The target is a DUF1841 family protein from Pseudomonadaceae, or possibly one domain of it. Its site is a largely helical surface of nonpolar side chains, with a polar rim and acidic loops nearby.

Target sequence: MQEHDERDEDEGFAEAALIQAIENQLESGDPATAQAVYNKLTLVGHEREDTLRLMALVLAWEIRQMMREQRPFDRERYEQALRALPELPEDDDKSDLAEMPDQ

Starting minibinder, 91 residues: PSEKEIKEIRLSKSMDKFLKELARFLKVVGLETEEADRLLKKAKKAKTPKEKIEAAIEIIELMQEQAFDESIQQILKKRKKKLKKKLKEVN

Here is the predicted structure of the unmutated complex.
Amino acid sequence: MQEHDERDEDEGFAEAALIQAIENQLESGDPATAQAVYNKLTLVGHEREDTLRLMALVLAWEIRQMMREQRPFDRERYEQALRALPELPEDDDKSDLAEMPDQ
Amino acid sequence: PSEKEIKEIRLSKSMDKFLKELARFLKVVGLETEEADRLLKKAKKAKTPKEKIEAAIEIIELMQEQAFDESIQQILKKRKKKLKKKLKEVN
Repeated sequence: MQEHDERDEDEGFAEAALIQAIENQLESGDPATAQAVYNKLTLVGHEREDTLRLMALVLAWEIRQMMREQRPFDRERYEQALRALPELPEDDDKSDLAEMPDQ
Repeated sequence: PSEKEIKEIRLSKSMDKFLKELARFLKVVGLETEEADRLLKKAKKAKTPKEKIEAAIEIIELMQEQAFDESIQQILKKRKKKLKKKLKEVN
């Protein structure tokens, strides 16, 4: 066993997983809307990390709708919510989002 | 305490932190079914590193059953593989 490794500490796993999903969308170019929204937000002055976090919040929101409605991921709804950034979609259960700083 | 016992204590604490993050992920994505509650209760009762790793794998497998984004599925698959490797090391 090598010395202790900070990589084994999974603090913020939930946020990191959502952010990685956004980064994969940007790298793949799918949906194209993700790159367009990222470019818009960074051009008007949002930092990269803040932009990714905002987009991750939208992704989490659509996943919650998908789960609540027991329907497939709704790409059109996701993309419309991305285009509304930096305004976040309304959340029917604010307790879930209030635990995330700077949602 | 032996080196093996120290390693087990570290692993157990690491798994406690990871299990808390898995619970947070379930809440963030809205996966609050009766099965998710059952698995979380089972994880809270786990005392050995083996039990904690097994509980974490079960929660990840529940997440994999959902129609999550492909990138999230890849992250879950990678973490399950790491956990299964750790499970073999404690057996």

One helical stretch of the target supplied F13, A14, A17, L18 and A21, just after an acidic loop running from D8 to G12. Another supplied I63, R64, M66 and M67. The binder faced them with helix 1, helix 4 and the loop leading into helix 4. All structures and binding outcomes here were computed rather than measured. Each step mutated the current lead, the best design up to that point.

The first step was E21L, in binder helix 1, and predicted binding suffered greatly. The glutamate had rested against target E11 and G12 and hydrogen-bonded to the backbone of target F13. A leucine side chain cannot make that bond, which may be why the variant had no reliable placement on the target.

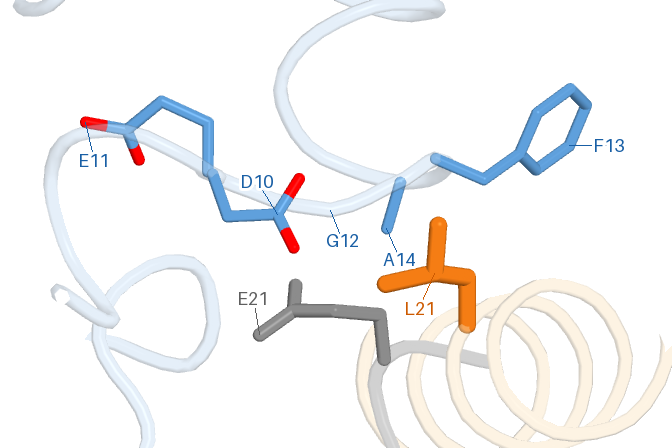
E21L beside target E11, G12 and F13, with the old side chain gray, the new one orange and target residues blue. These views use one predicted model apiece and draw its polar contacts as dashes; a bond that most other predictions lack is treated as absent in the text.

Introduced together into helix 4, S71K/I72V/R79T produced a large loss in predicted binding. Binder S71 had hydrogen-bonded to target N24, I72 had grazed the nonpolar surface, and R79 had formed a salt bridge with target D10. No convincing complex emerged, and the blame could not be divided among the mutations. The starting design remained the lead.

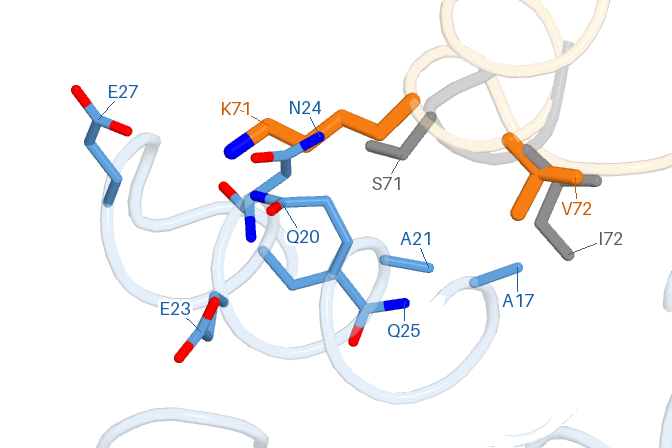
S71K and I72V near target A17, A21 and N24, with the variant laid onto the earlier design's pose.

Between the current lead and its I72L variant, the better predicted binder was the variant. Isoleucine had only brushed target A17, L18, A21 and I63, whereas leucine settled against A17 and L18. Binder I75 also gained contact with target A21. Leucine branches farther from the backbone than its isomer, a shape that probably suited this alanine-rich surface. I72L was carried forward.

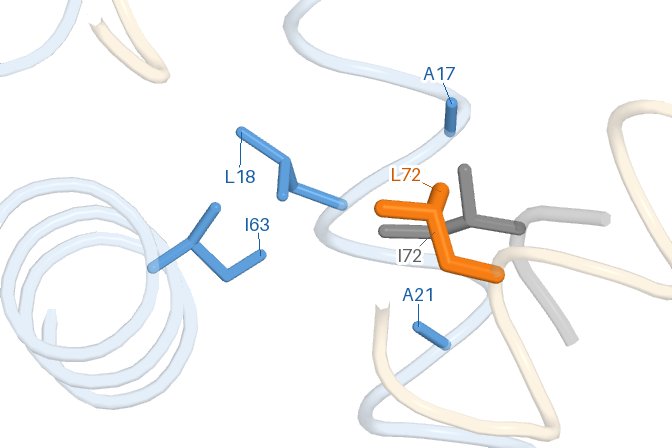
I72L among target A17, L18, A21 and I63.

When the binder took on E21H, its modelled engagement was severely impaired. In the current lead, the glutamate hydrogen-bonded to the backbone of target F13 and A14. A carboxylate is well suited to the exposed backbone NH groups at the start of a helix. Histidine apparently could not substitute, and the variant's position on the target was uncertain.

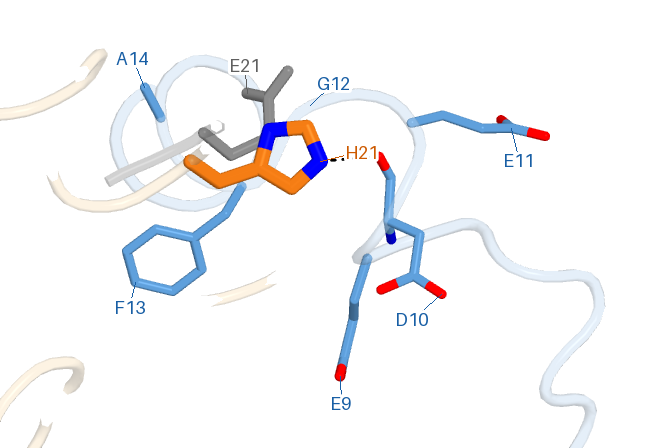
E21H beside target G12, F13 and A14.

With D69P, in the loop before helix 4, predicted binding improved greatly. The aspartate had made only glancing contact with target A21, Q25, L59 and F73. Proline lay against F73, and nearby binder S71 gained hydrogen bonds to target N24 and Q25, although binder I75 lost target A21. Proline plausibly helped by removing a charge from a mostly nonpolar spot and stiffening the entrance to the helix. This variant became the lead.

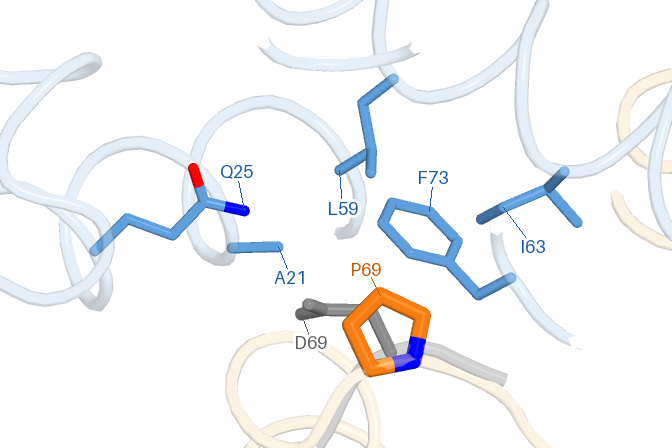
D69P near target Q25, L59, I63 and F73.

In the next step, E21D/F68L/I75T produced a loss in predicted binding. The shorter binder D21 kept the hydrogen bond to target F13 but lost the one to A14. Binder L68 held target I63 but gave up M66, while T75 added a hydrogen bond to target N24. Shorter reach at 21 or 68 may have outweighed that gain, though no mutation was isolated.

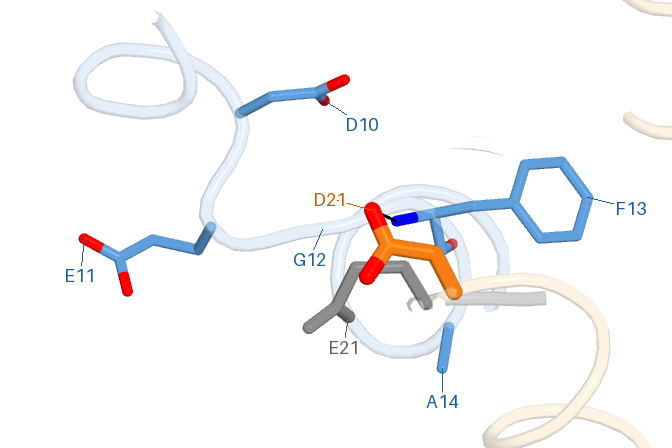
E21D beside target G12, F13 and A14.

Of the current lead and the L26I/V28I/R79E variant, neither was predicted to bind better. Binder position 26 stayed out of steady contact. I28 retained its backbone hydrogen bond to target R64 and reached target M100, and E79 leaned on target F13 as arginine had. The charge reversal may have been tolerated because binder R79 had no salt bridge in this lead. The mutations were not kept.

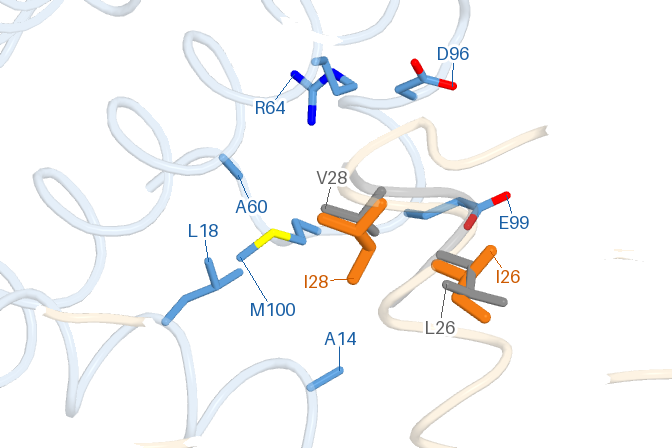
V28I and L26I, shown with target L18, R64 and M100.

When the binder took on V28M, its predicted engagement was preserved, and the lead stayed the same. The hydrogen bond to target R64 persisted. Because it came from the binder's backbone, it presumably depended little on the side chain.

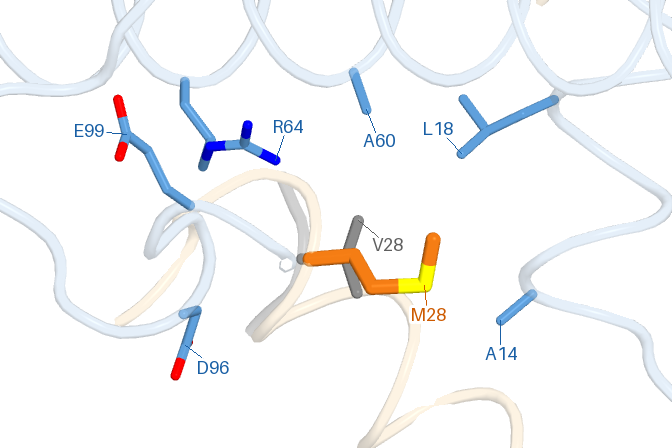
V28M near target A60, R64 and D96.

With V29Y, at the neighbouring position in helix 1, computed binding suffered badly. Valine had contacted target I63. Tyrosine spread across target L18, A60, I63 and R64, but the hydrogen bond from binder V28 to target R64 disappeared. The large ring probably shifted the helix, so broader contact did not mean a better fit.

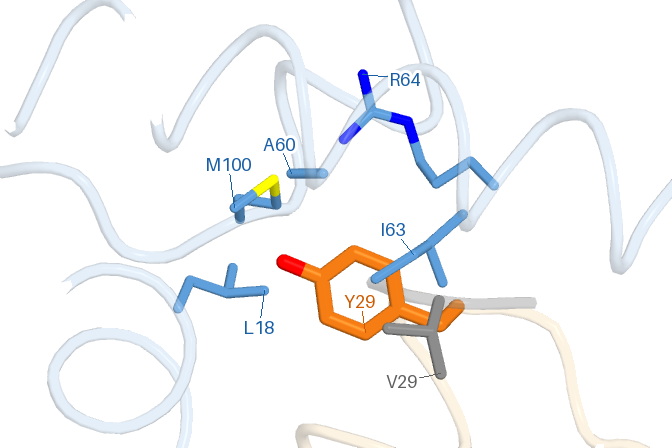
V29Y among target L18, A60, I63 and R64.

Introduced into the loop before helix 4, A67F produced no net change in predicted binding. Like alanine, phenylalanine only skimmed target M66 and F73, so its extra nonpolar surface apparently went unused. Alanine was retained.

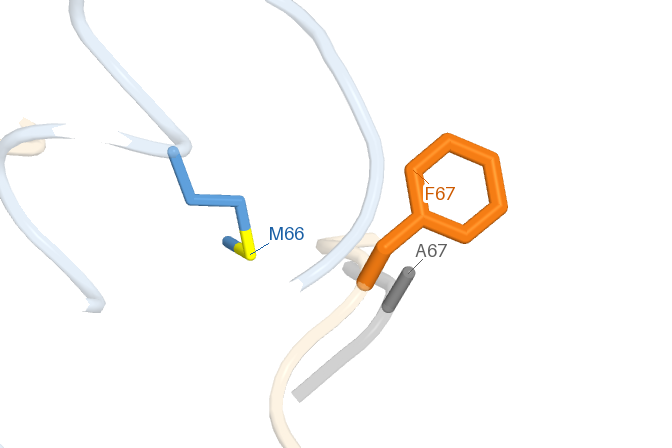
A67F beside target M66.

Between the current lead and the reversion L72I, the better predicted binder was the lead. Leucine had sat against target A17 and A21, while isoleucine made only light contact with A21, L59 and I63. This matched the earlier comparison and suggested that shape mattered here even at equal size.

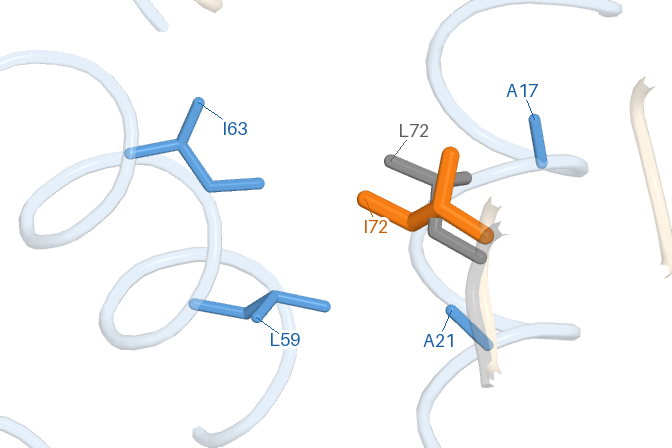
L72I near target A17, A21, L59 and I63.

Taking on R24K/V29Y/K86A left modelled engagement greatly impaired. Binder position 24 lost its contact with target A14, and position 86 had no steady contact before or after. Binder Y29 again spread over the target as V28 lost its bond to target R64. The tyrosine was the likeliest cause, having produced a large loss alone.

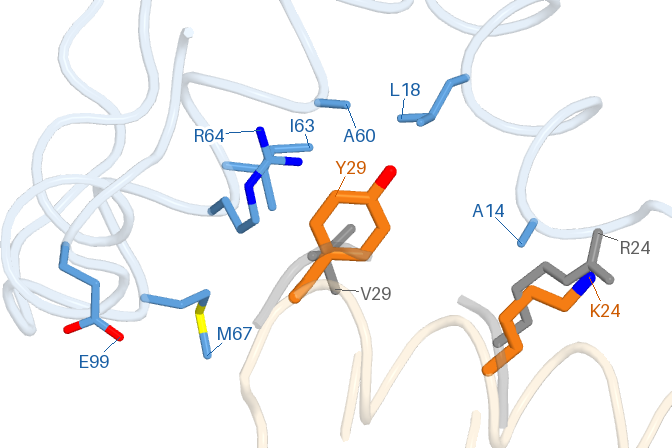
V29Y and R24K, shown with target A14, L18, I63 and R64.

As for R24F, predicted binding was essentially unaffected. The ring kept this helix 1 position in contact with target A14 and also reached target M100 and P101. The contacts did not explain why these additions brought no benefit, and the lead kept its arginine.

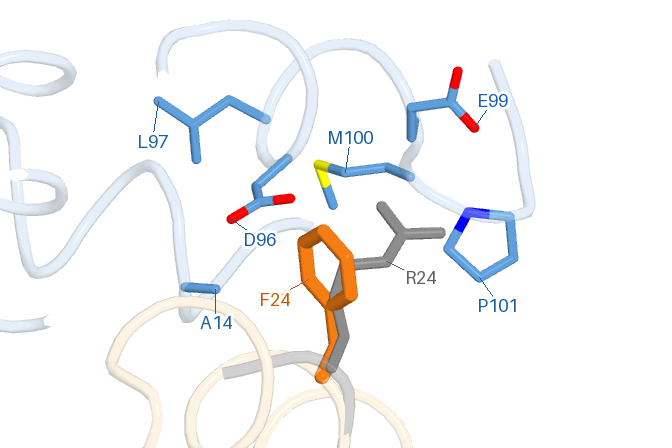
R24F near target A14, M100 and P101.

Introduced into the current lead, F18L/F25L/I75V produced a gain in predicted binding. Binder L18 kept target F13 and added D10, binder L25 preserved contact with target A14 and L18, and binder V75 met target F13 as well as A17 and Q20. Binder F68 also gained target M67. Smaller nonpolar side chains may have let both helices seat more snugly, but no single mutation could be credited. All three were carried forward.

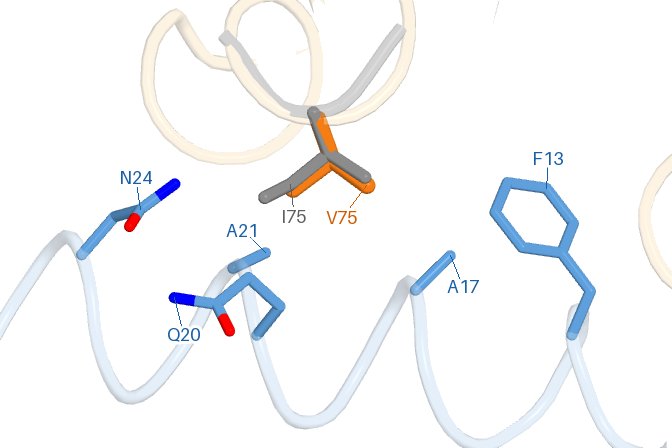
I75V beside target F13, A17 and Q20.

Of the current lead and the F68D/V75L/R79W variant, the lead was by far the better predicted binder. Binder F68 had covered target I63, M66 and M67, a poor setting for a charged aspartate. Binder V75 and R79 had both met target F13, and R79 had also bonded to the backbone of target E9 and formed a salt bridge with D10. The variant could not be placed with confidence, and any of its mutations might have contributed.

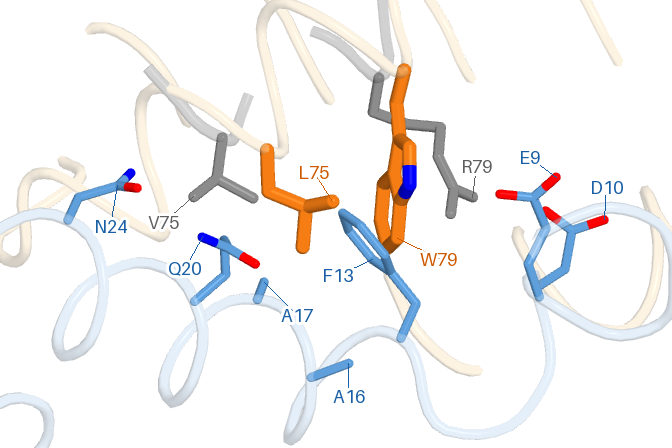
V75L and R79W near target D10, F13 and A17, with the variant laid onto the earlier design's pose.

When the binder took on L18G/R24P/Q66D, its predicted engagement fell sharply. Binder G18 lost target D10 and F13, while P24 lost target D96 and scarcely reached A14. Binder D66 still met target M67. Glycine and proline both tend to destabilize helices, so a weakened helix 1 may have compounded the lost contacts.

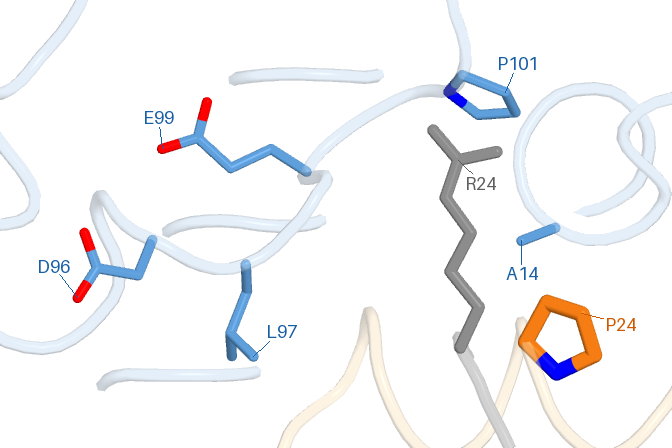
R24P near target A14, D96 and L97.

With L18A/K27M/V75K, computed binding suffered heavily. Binder A18 no longer reached target D10 or F13, and M27 gave up a salt bridge with target D96. Binder K75 kept valine's contacts but brought a charge beside target F13 and A17. Each was a plausible cost, and this step did not separate them.

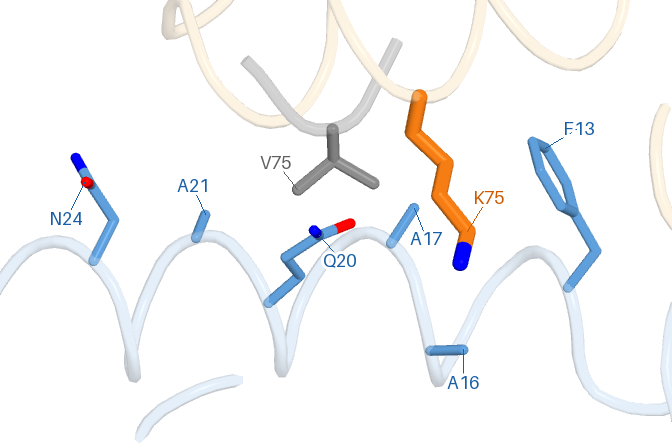
V75K beside target F13, A17 and Q20.

Introduced alone, E21I produced a loss in predicted binding. Isoleucine merely grazed target A14, the hydrogen bonds to the target backbone vanished, and binder S14 and L18 lost their hold around target D10 and F13. Together with the earlier substitutions, this suggested that the glutamate positioned this part of helix 1.

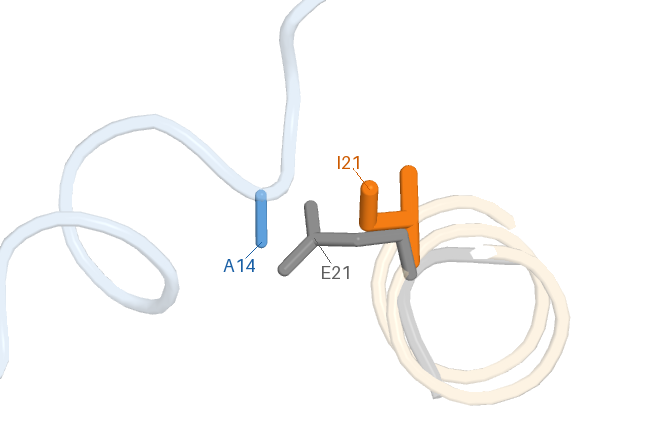
E21I beside target A14, with the old binder laid onto the new pose.

The best design overall carried F18L/F25L/D69P/I72L/I75V. It was predicted to bind far better than the start, with a confidently modelled interface.

Final sequence: PSEKEIKEIRLSKSMDKLLKELARLLKVVGLETEEADRLLKKAKKAKTPKEKIEAAIEIIELMQEQAFPESLQQVLKKRKKKLKKKLKEVN

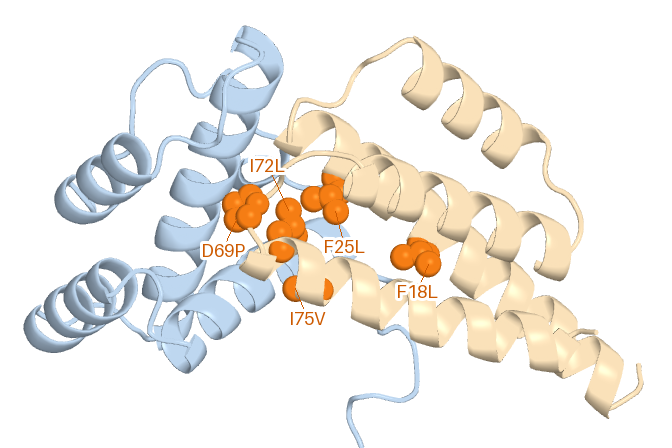
The whole final complex, with the target pale blue, the binder pale orange and side chains that differ from the start as orange spheres.

Against this target, the predictions favored a closely fitted nonpolar face with polar anchors at its edge. The clearest preferences on the binder were glutamate at 21 for the backbone of target F13 and A14, proline at 69 against target F73, and leucine at 72 over target A17 and A21. Evidence from combined mutations also supported medium-sized nonpolar residues at binder 18, 25 and 75, and phenylalanine at 68 over target I63, M66 and M67. Basic binder residues, including K27 and R79, paired with the target's acidic loops, although their individual worth was not established.

Extra bulk at binder 28 or 67, or an aromatic ring at 24, brought no predicted gain. The predictions argued most directly against replacing binder E21 or putting tyrosine in place of the compact V29. More tentatively, they argued against very small residues at binder 18, proline within helix 1, and charges at 68 or 75, where the binder faced the target's nonpolar surface.